The target was an XRE family transcriptional regulator from Bacteroidales: MTITQDGINITKRFFEAIEILRLDKYIRGVQTFTRNHGINYWNMMTIRKEPDKHILKPEYILWLCDDYNISLEWIMNGNGMFYKSKHNHD

The starting antibody Fv (chains prefixed H: and L:, each numbered sequentially, target residues unprefixed): VH: EVQLVESGGGLVQPGGSLRLSCAASGFTITSYAIHWVRQAPGKGLEWVAATFIDFGESTYADSVKGRFTISADTSKNTAYLQMNSLRAEDTAVYYCARPSKETGGAFAYWGQGTLVTVSS VL: DIQMTQSPSSLSASVGDRVTITCRASQSIDNSLAWYQQKPGKAPKLLIYSASNLHSGVPSRFSGSRSGTDFTLTISSLQPEDFATYYCQQILDIITFGQGTKVEIK

All structures and binding outcomes here were computational predictions, with nothing measured in an assay.

## Candidate 1

Predicted affinity for the H:T30S/H:A50V variant went down, so the starting design stayed as the template. H:Thr30 had made a backbone hydrogen bond to Lys49, and H:Ala50 had sat against Trp42. Valine may have crowded that tryptophan, but the variant could not be placed reliably on the target.

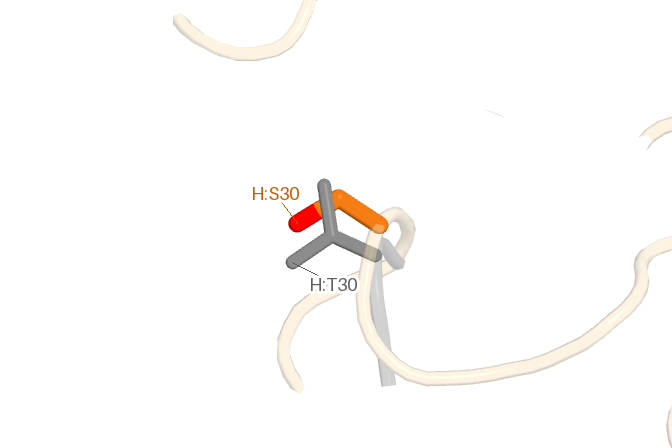
H:T30S overlaid on the template's pose, with the old side chain gray and the new one orange; target residues, blue in close-ups, were too distant to draw. Here and below, any dashes link polar atoms that lie close in one sampled model; some don't hold up in repeat predictions, and the text doesn't count them.

## Candidate 2

H:D54I/L:L92I left the Fv a weaker predicted binder, with no dependable binding geometry. H:Asp54 had formed a salt bridge with Lys49, which isoleucine cannot do. L:Leu92 had touched Asn40 and hydrogen-bonded to Tyr41, backbone to backbone, an arrangement that a β-branched residue might have disturbed.

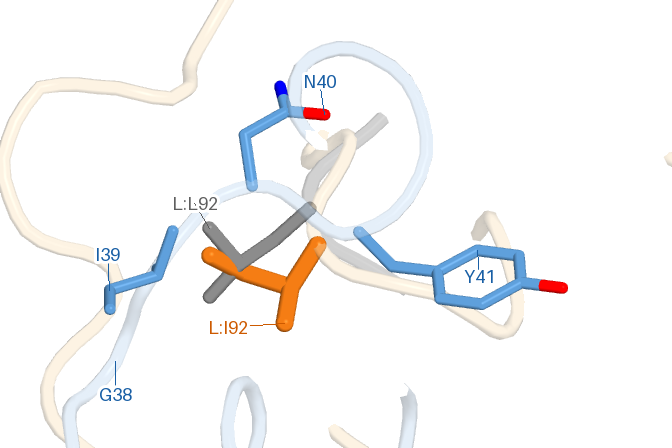
L:L92I beside Gly38, Ile39, Asn40 and Tyr41.

## Candidate 3

Given H:S31A/L:S32D, the variant was expected to surpass the template, and both mutations were kept. H:Ala31 only grazed Lys49, like the serine before it, while H:Ala33 lost contact with Trp42. L:Asp32 preserved the hydrogen bond to Asn40. A carboxylate may accept that bond better than a hydroxyl, though the contacts did not clearly explain the gain.

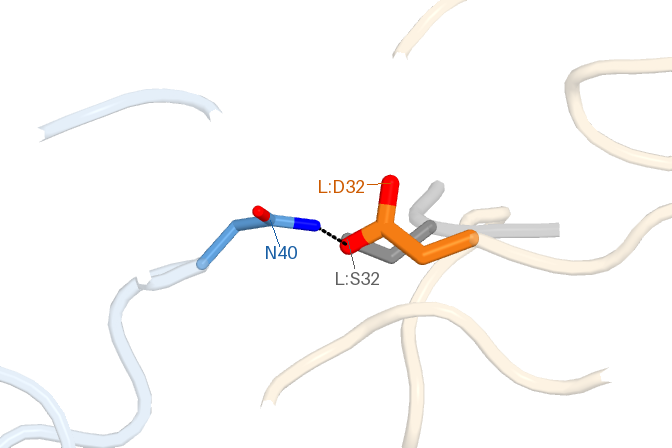
L:S32D next to Asn40.

## Candidate 4

The prediction for H:H35I/H:E57L was strongly affinity-reducing. H:His35 had rested against Trp42, while H:Glu57 had hydrogen-bonded to Tyr41, touched Met45 and paired with the charge of Arg48. No trustworthy complex emerged. Leucine cannot supply glutamate's polar interactions, but losing the histidine ring could also have mattered.

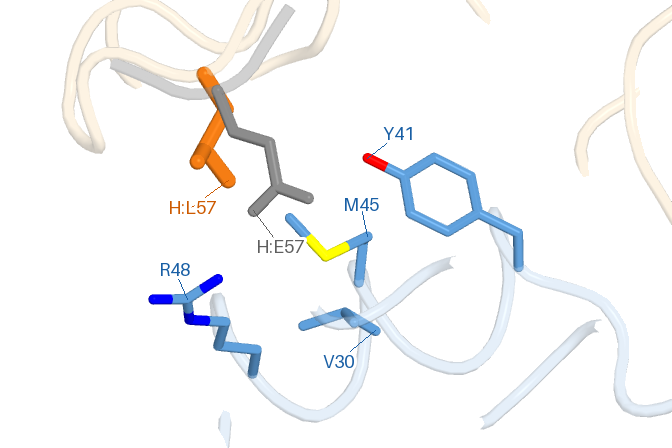
H:E57L overlaid on the template's pose, near Val30, Tyr41, Met45 and Arg48.

## Candidate 5

Predicted affinity for L:I91V/L:L92Y went up, and this became the template. L:Val91 kept the backbone hydrogen bond to Asn40 but no longer reached Trp42, and L:Asp93 stopped packing against Gln31.

L:Tyr92 retained leucine's contacts with Asn40 and Tyr41, adding packing against Ile39 and a hydrogen bond to the Gly38 backbone. A ring tipped with a hydroxyl plausibly suited this target loop, since it can both cover surface and bond to exposed backbone. The mutations arrived together, however, so neither could take sole credit.

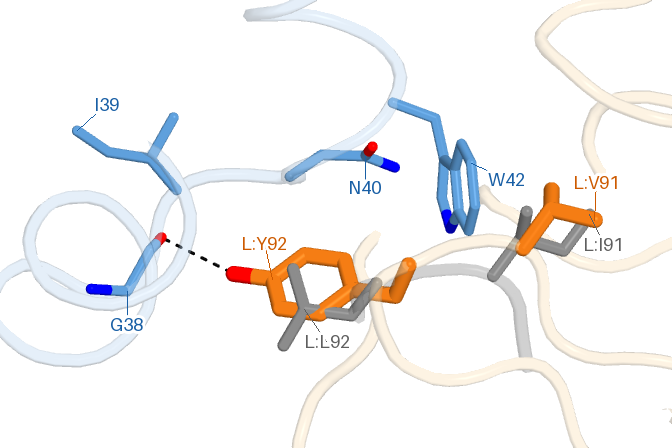
L:I91V/L:L92Y with Gly38, Ile39, Asn40 and Trp42.

## Candidate 6

H:A31S/L:Y92L made the Fv a weaker binder in the prediction. The restored H:Ser31 still only brushed Lys49, whereas L:Leu92 gave up the Gly38 hydrogen bond and the Ile39 packing. That made tyrosine the likelier loss, even though L:Asp32 gained packing against Asn40 and L:Val91 a backbone hydrogen bond to Trp42.

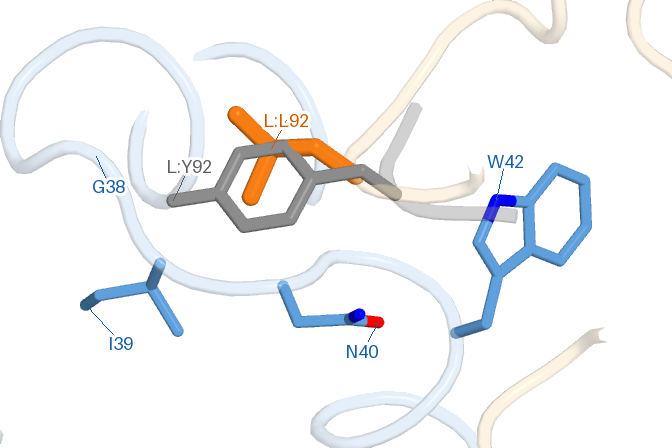
L:Y92L with Gly38, Ile39, Asn40 and Trp42.

## Candidate 7

With H:F55M/H:T59N, the variant was expected to fall far short of the template. H:Phe55 had lain across Met45, Arg48 and Lys49, and methionine no longer reached Met45. H:Asn59 hydrogen-bonded to Tyr41, which threonine had hardly touched, while L:Tyr92 gained packing against Gly38 and L:Ile94 against Gln31. Losing the ring may have hurt, but the contacts did not account for so large a drop.

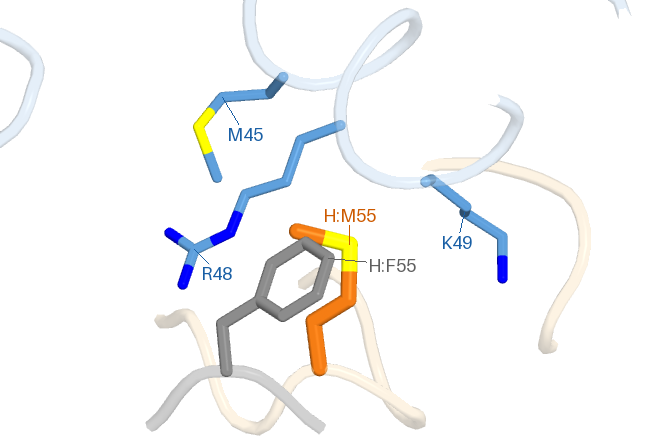
H:F55M beside Met45, Arg48 and Lys49.

## Candidate 8

H:F55L/L:Y92L was computed to be affinity-reducing. H:Leu55 touched Lys49 but lost Met45 and Arg48. L:Leu92 held on to Ile39 this time, yet again lacked the Gly38 hydrogen bond. Elsewhere, H:Glu57 lost its bond to Tyr41, and H:Phe52, L:Asp32 and L:Asp93 picked up packing. Sharing L:Y92L with candidate 6 cast suspicion on that mutation without isolating it.

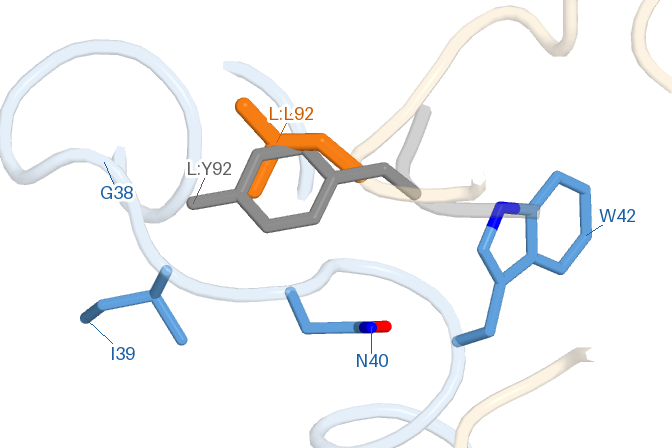
L:Y92L near Gly38, Ile39, Asn40 and Trp42.

## Candidate 9

Predicted affinity for H:F55Y/H:T59R fell sharply, and the binding geometry became uncertain. Tyrosine added a hydroxyl to the ring that had covered Met45, Arg48 and Lys49. Arginine put a long, charged side chain where H:Thr59 had only skimmed Tyr41 and Trp42. Crowding or repulsion from this basic surface were both possible causes.

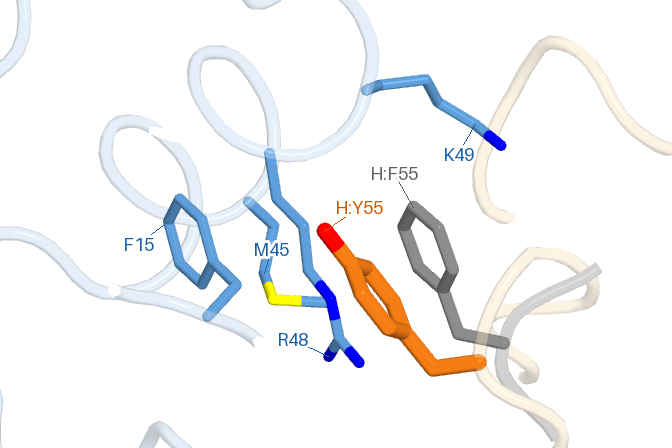
H:F55Y overlaid on the template's pose, with Phe15, Met45, Arg48 and Lys49.

## Candidate 10

H:F52V/H:T59L left a much weaker predicted binder that could not be positioned with confidence. H:Phe52 had nestled against Tyr41, Trp42 and Met45, a patch that valine was probably too short to span. H:Leu59 also replaced a small polar residue near Tyr41 with a bulkier nonpolar one.

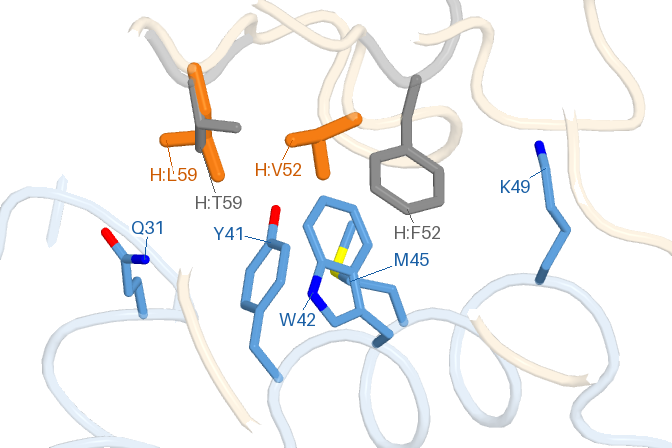
H:F52V/H:T59L overlaid on the template's pose, with Gln31, Tyr41, Trp42, Met45 and Lys49.

## Candidate 11

Given H:D54F/L:D93Y, binding was expected to lag far behind the template's. H:Asp54 had paired with Lys49 and L:Asp93 with Arg35. The latter aspartate had also hydrogen-bonded to Gln31 and made a backbone hydrogen bond to Trp42. There was no reliable complex to inspect, but trading salt bridges for bulky neutral rings was a likely cause.

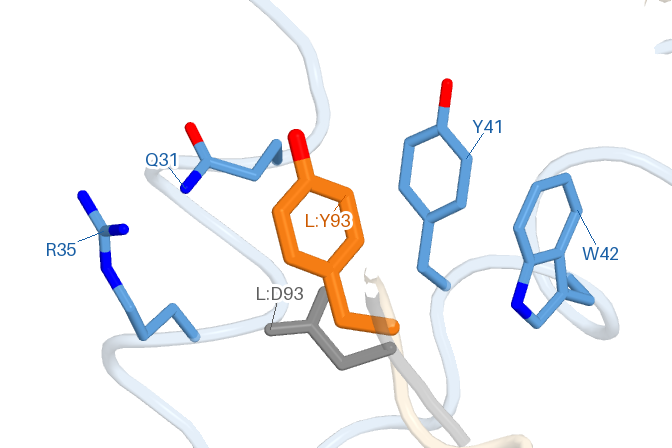
L:D93Y with Gln31, Arg35, Tyr41 and Trp42.

## Candidate 12

The prediction classed L:D93N/L:I95M as strongly affinity-reducing, again without a credible placement. Asparagine kept roughly the shape of L:Asp93 but not the charge that paired with Arg35, which suggested that the charge mattered. Still, flexible methionine might have spoiled the fit that L:Ile95 had against Trp42.

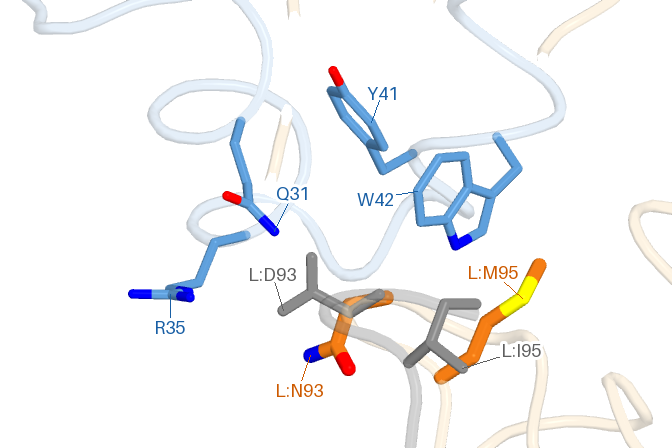
L:D93N/L:I95M with Gln31, Arg35, Tyr41 and Trp42.

## Candidate 13

Predicted affinity for H:F55L/H:G104K rose, and both mutations entered the template. H:Leu55 lay against Arg48 and Lys49 but lost Met45. H:Lys104, like the glycine, made no persistent target contact. Elsewhere, H:Glu57 lost its Tyr41 hydrogen bond and gained packing against Arg48, H:Thr59 bonded to Tyr41, and L:Tyr92 added a bond to the Ile39 backbone.

The gain may have been indirect, perhaps through a change in CDR-H3 shape, and could not be assigned to either mutation. H:Leu55 was at least tolerated here, which pointed further toward L:Y92L as the problem in candidate 8.

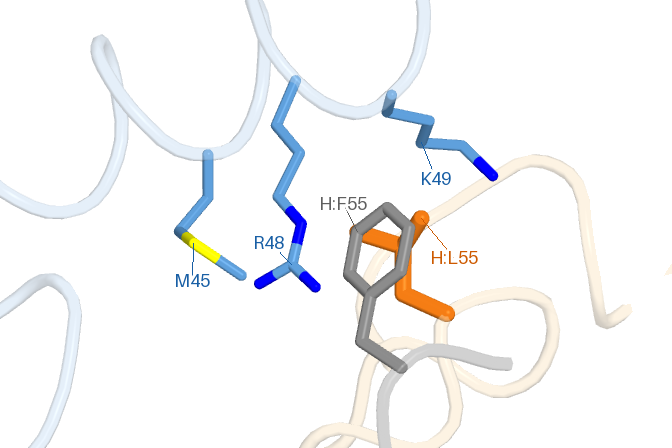
H:F55L beside Met45, Arg48 and Lys49.

## Candidate 14

L:D32K/L:Y92W made the Fv a far weaker binder as modelled. L:Lys32 lost the hydrogen bond to Asn40 and merely brushed that residue and Asn43. L:Trp92 covered Gly38, Ile39 and Asn40 and kept the backbone pairing with Tyr41, but lacked tyrosine's bonds to the Gly38 and Ile39 backbone. H:Trp47 also lost contact with Trp42. A larger ring apparently could not make up for the missing polar interactions.

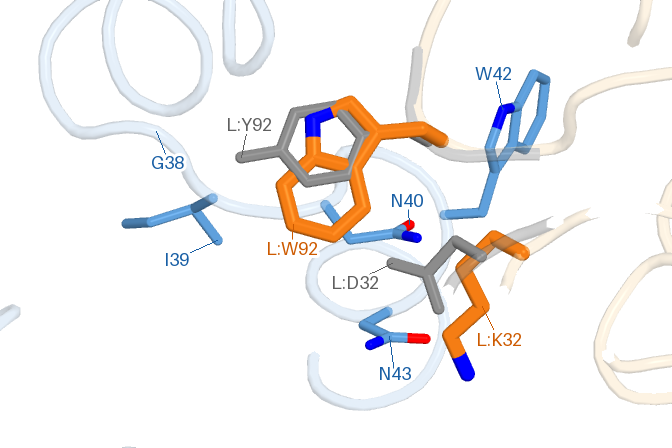
L:D32K/L:Y92W with Gly38, Ile39, Asn40, Trp42 and Asn43.

## Candidate 15

With H:F52L/H:E57D, the variant was expected to bind far less well than the template. H:Leu52 kept Met45 and reached Lys49 but lost Trp42. The shorter H:Asp57 retained the Met45 contact and Arg48 salt bridge but no longer packed against the arginine, while L:Asp93 regained packing against Gln31. Lost aromatic contact with Trp42 would fit candidate 10 too, although neither candidate changed H:Phe52 alone.

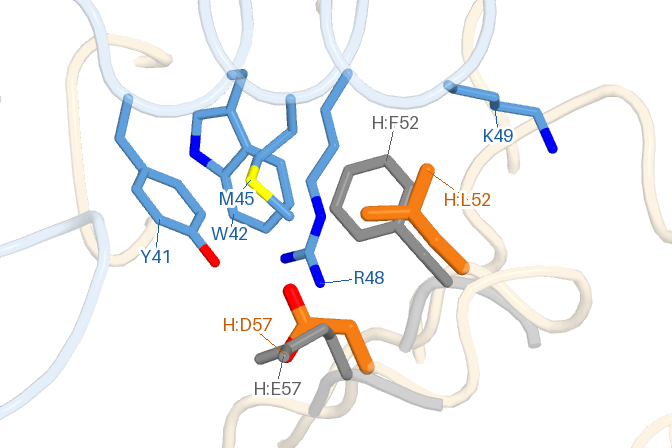
H:F52L/H:E57D with Tyr41, Trp42, Met45, Arg48 and Lys49.

## The resulting design

Candidate 13 was the best overall, carrying H:S31A/H:F55L/H:G104K and L:S32D/L:I91V/L:L92Y. It was predicted to bind far better than the starting Fv, with moderate confidence in the modelled interface.

Its sequence: VH: EVQLVESGGGLVQPGGSLRLSCAASGFTITAYAIHWVRQAPGKGLEWVAATFIDLGESTYADSVKGRFTISADTSKNTAYLQMNSLRAEDTAVYYCARPSKETKGAFAYWGQGTLVTVSS VL: DIQMTQSPSSLSASVGDRVTITCRASQSIDNDLAWYQQKPGKAPKLLIYSASNLHSGVPSRFSGSRSGTDFTLTISSLQPEDFATYYCQQVYDIITFGQGTKVEIK

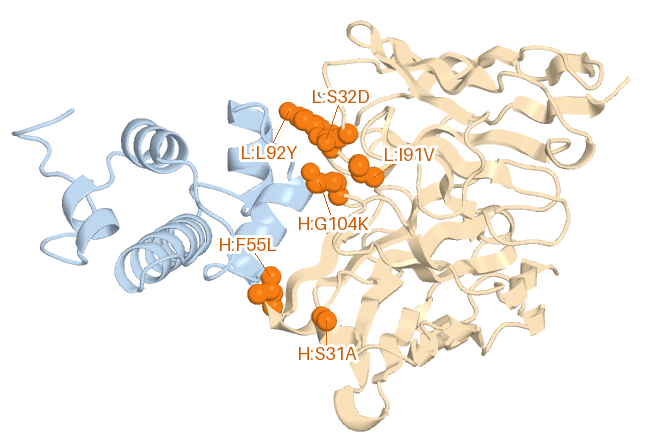
The final complex, with the target pale blue, the binder pale orange and side chains that differ from the start as orange spheres.

The predictions favored enclosing Trp42 with H:His35, H:Trp47, a small H:Ala50, an aromatic H:Phe52 and L:Ile95. Around that core, they favored acidic residues facing the target's basic ones: H:Asp54 at Lys49, H:Glu57 at Arg48 and L:Asp93 at Arg35. The loop from Gly38 to Asn40 was best served by hydrogen-bonding partners, L:Tyr92 and L:Asp32. Position H:55 accommodated phenylalanine or leucine against Arg48 and Lys49, and every candidate that replaced H:Thr59 fared much worse.

Because mutations always came in pairs, these preferences remained inferences. The predictions argued against removing the acidic charges, shrinking H:Phe52, altering the other side chains enclosing Trp42, placing lysine at L:32, or exchanging L:Tyr92 for a residue that packed against the loop without hydrogen-bonding to it.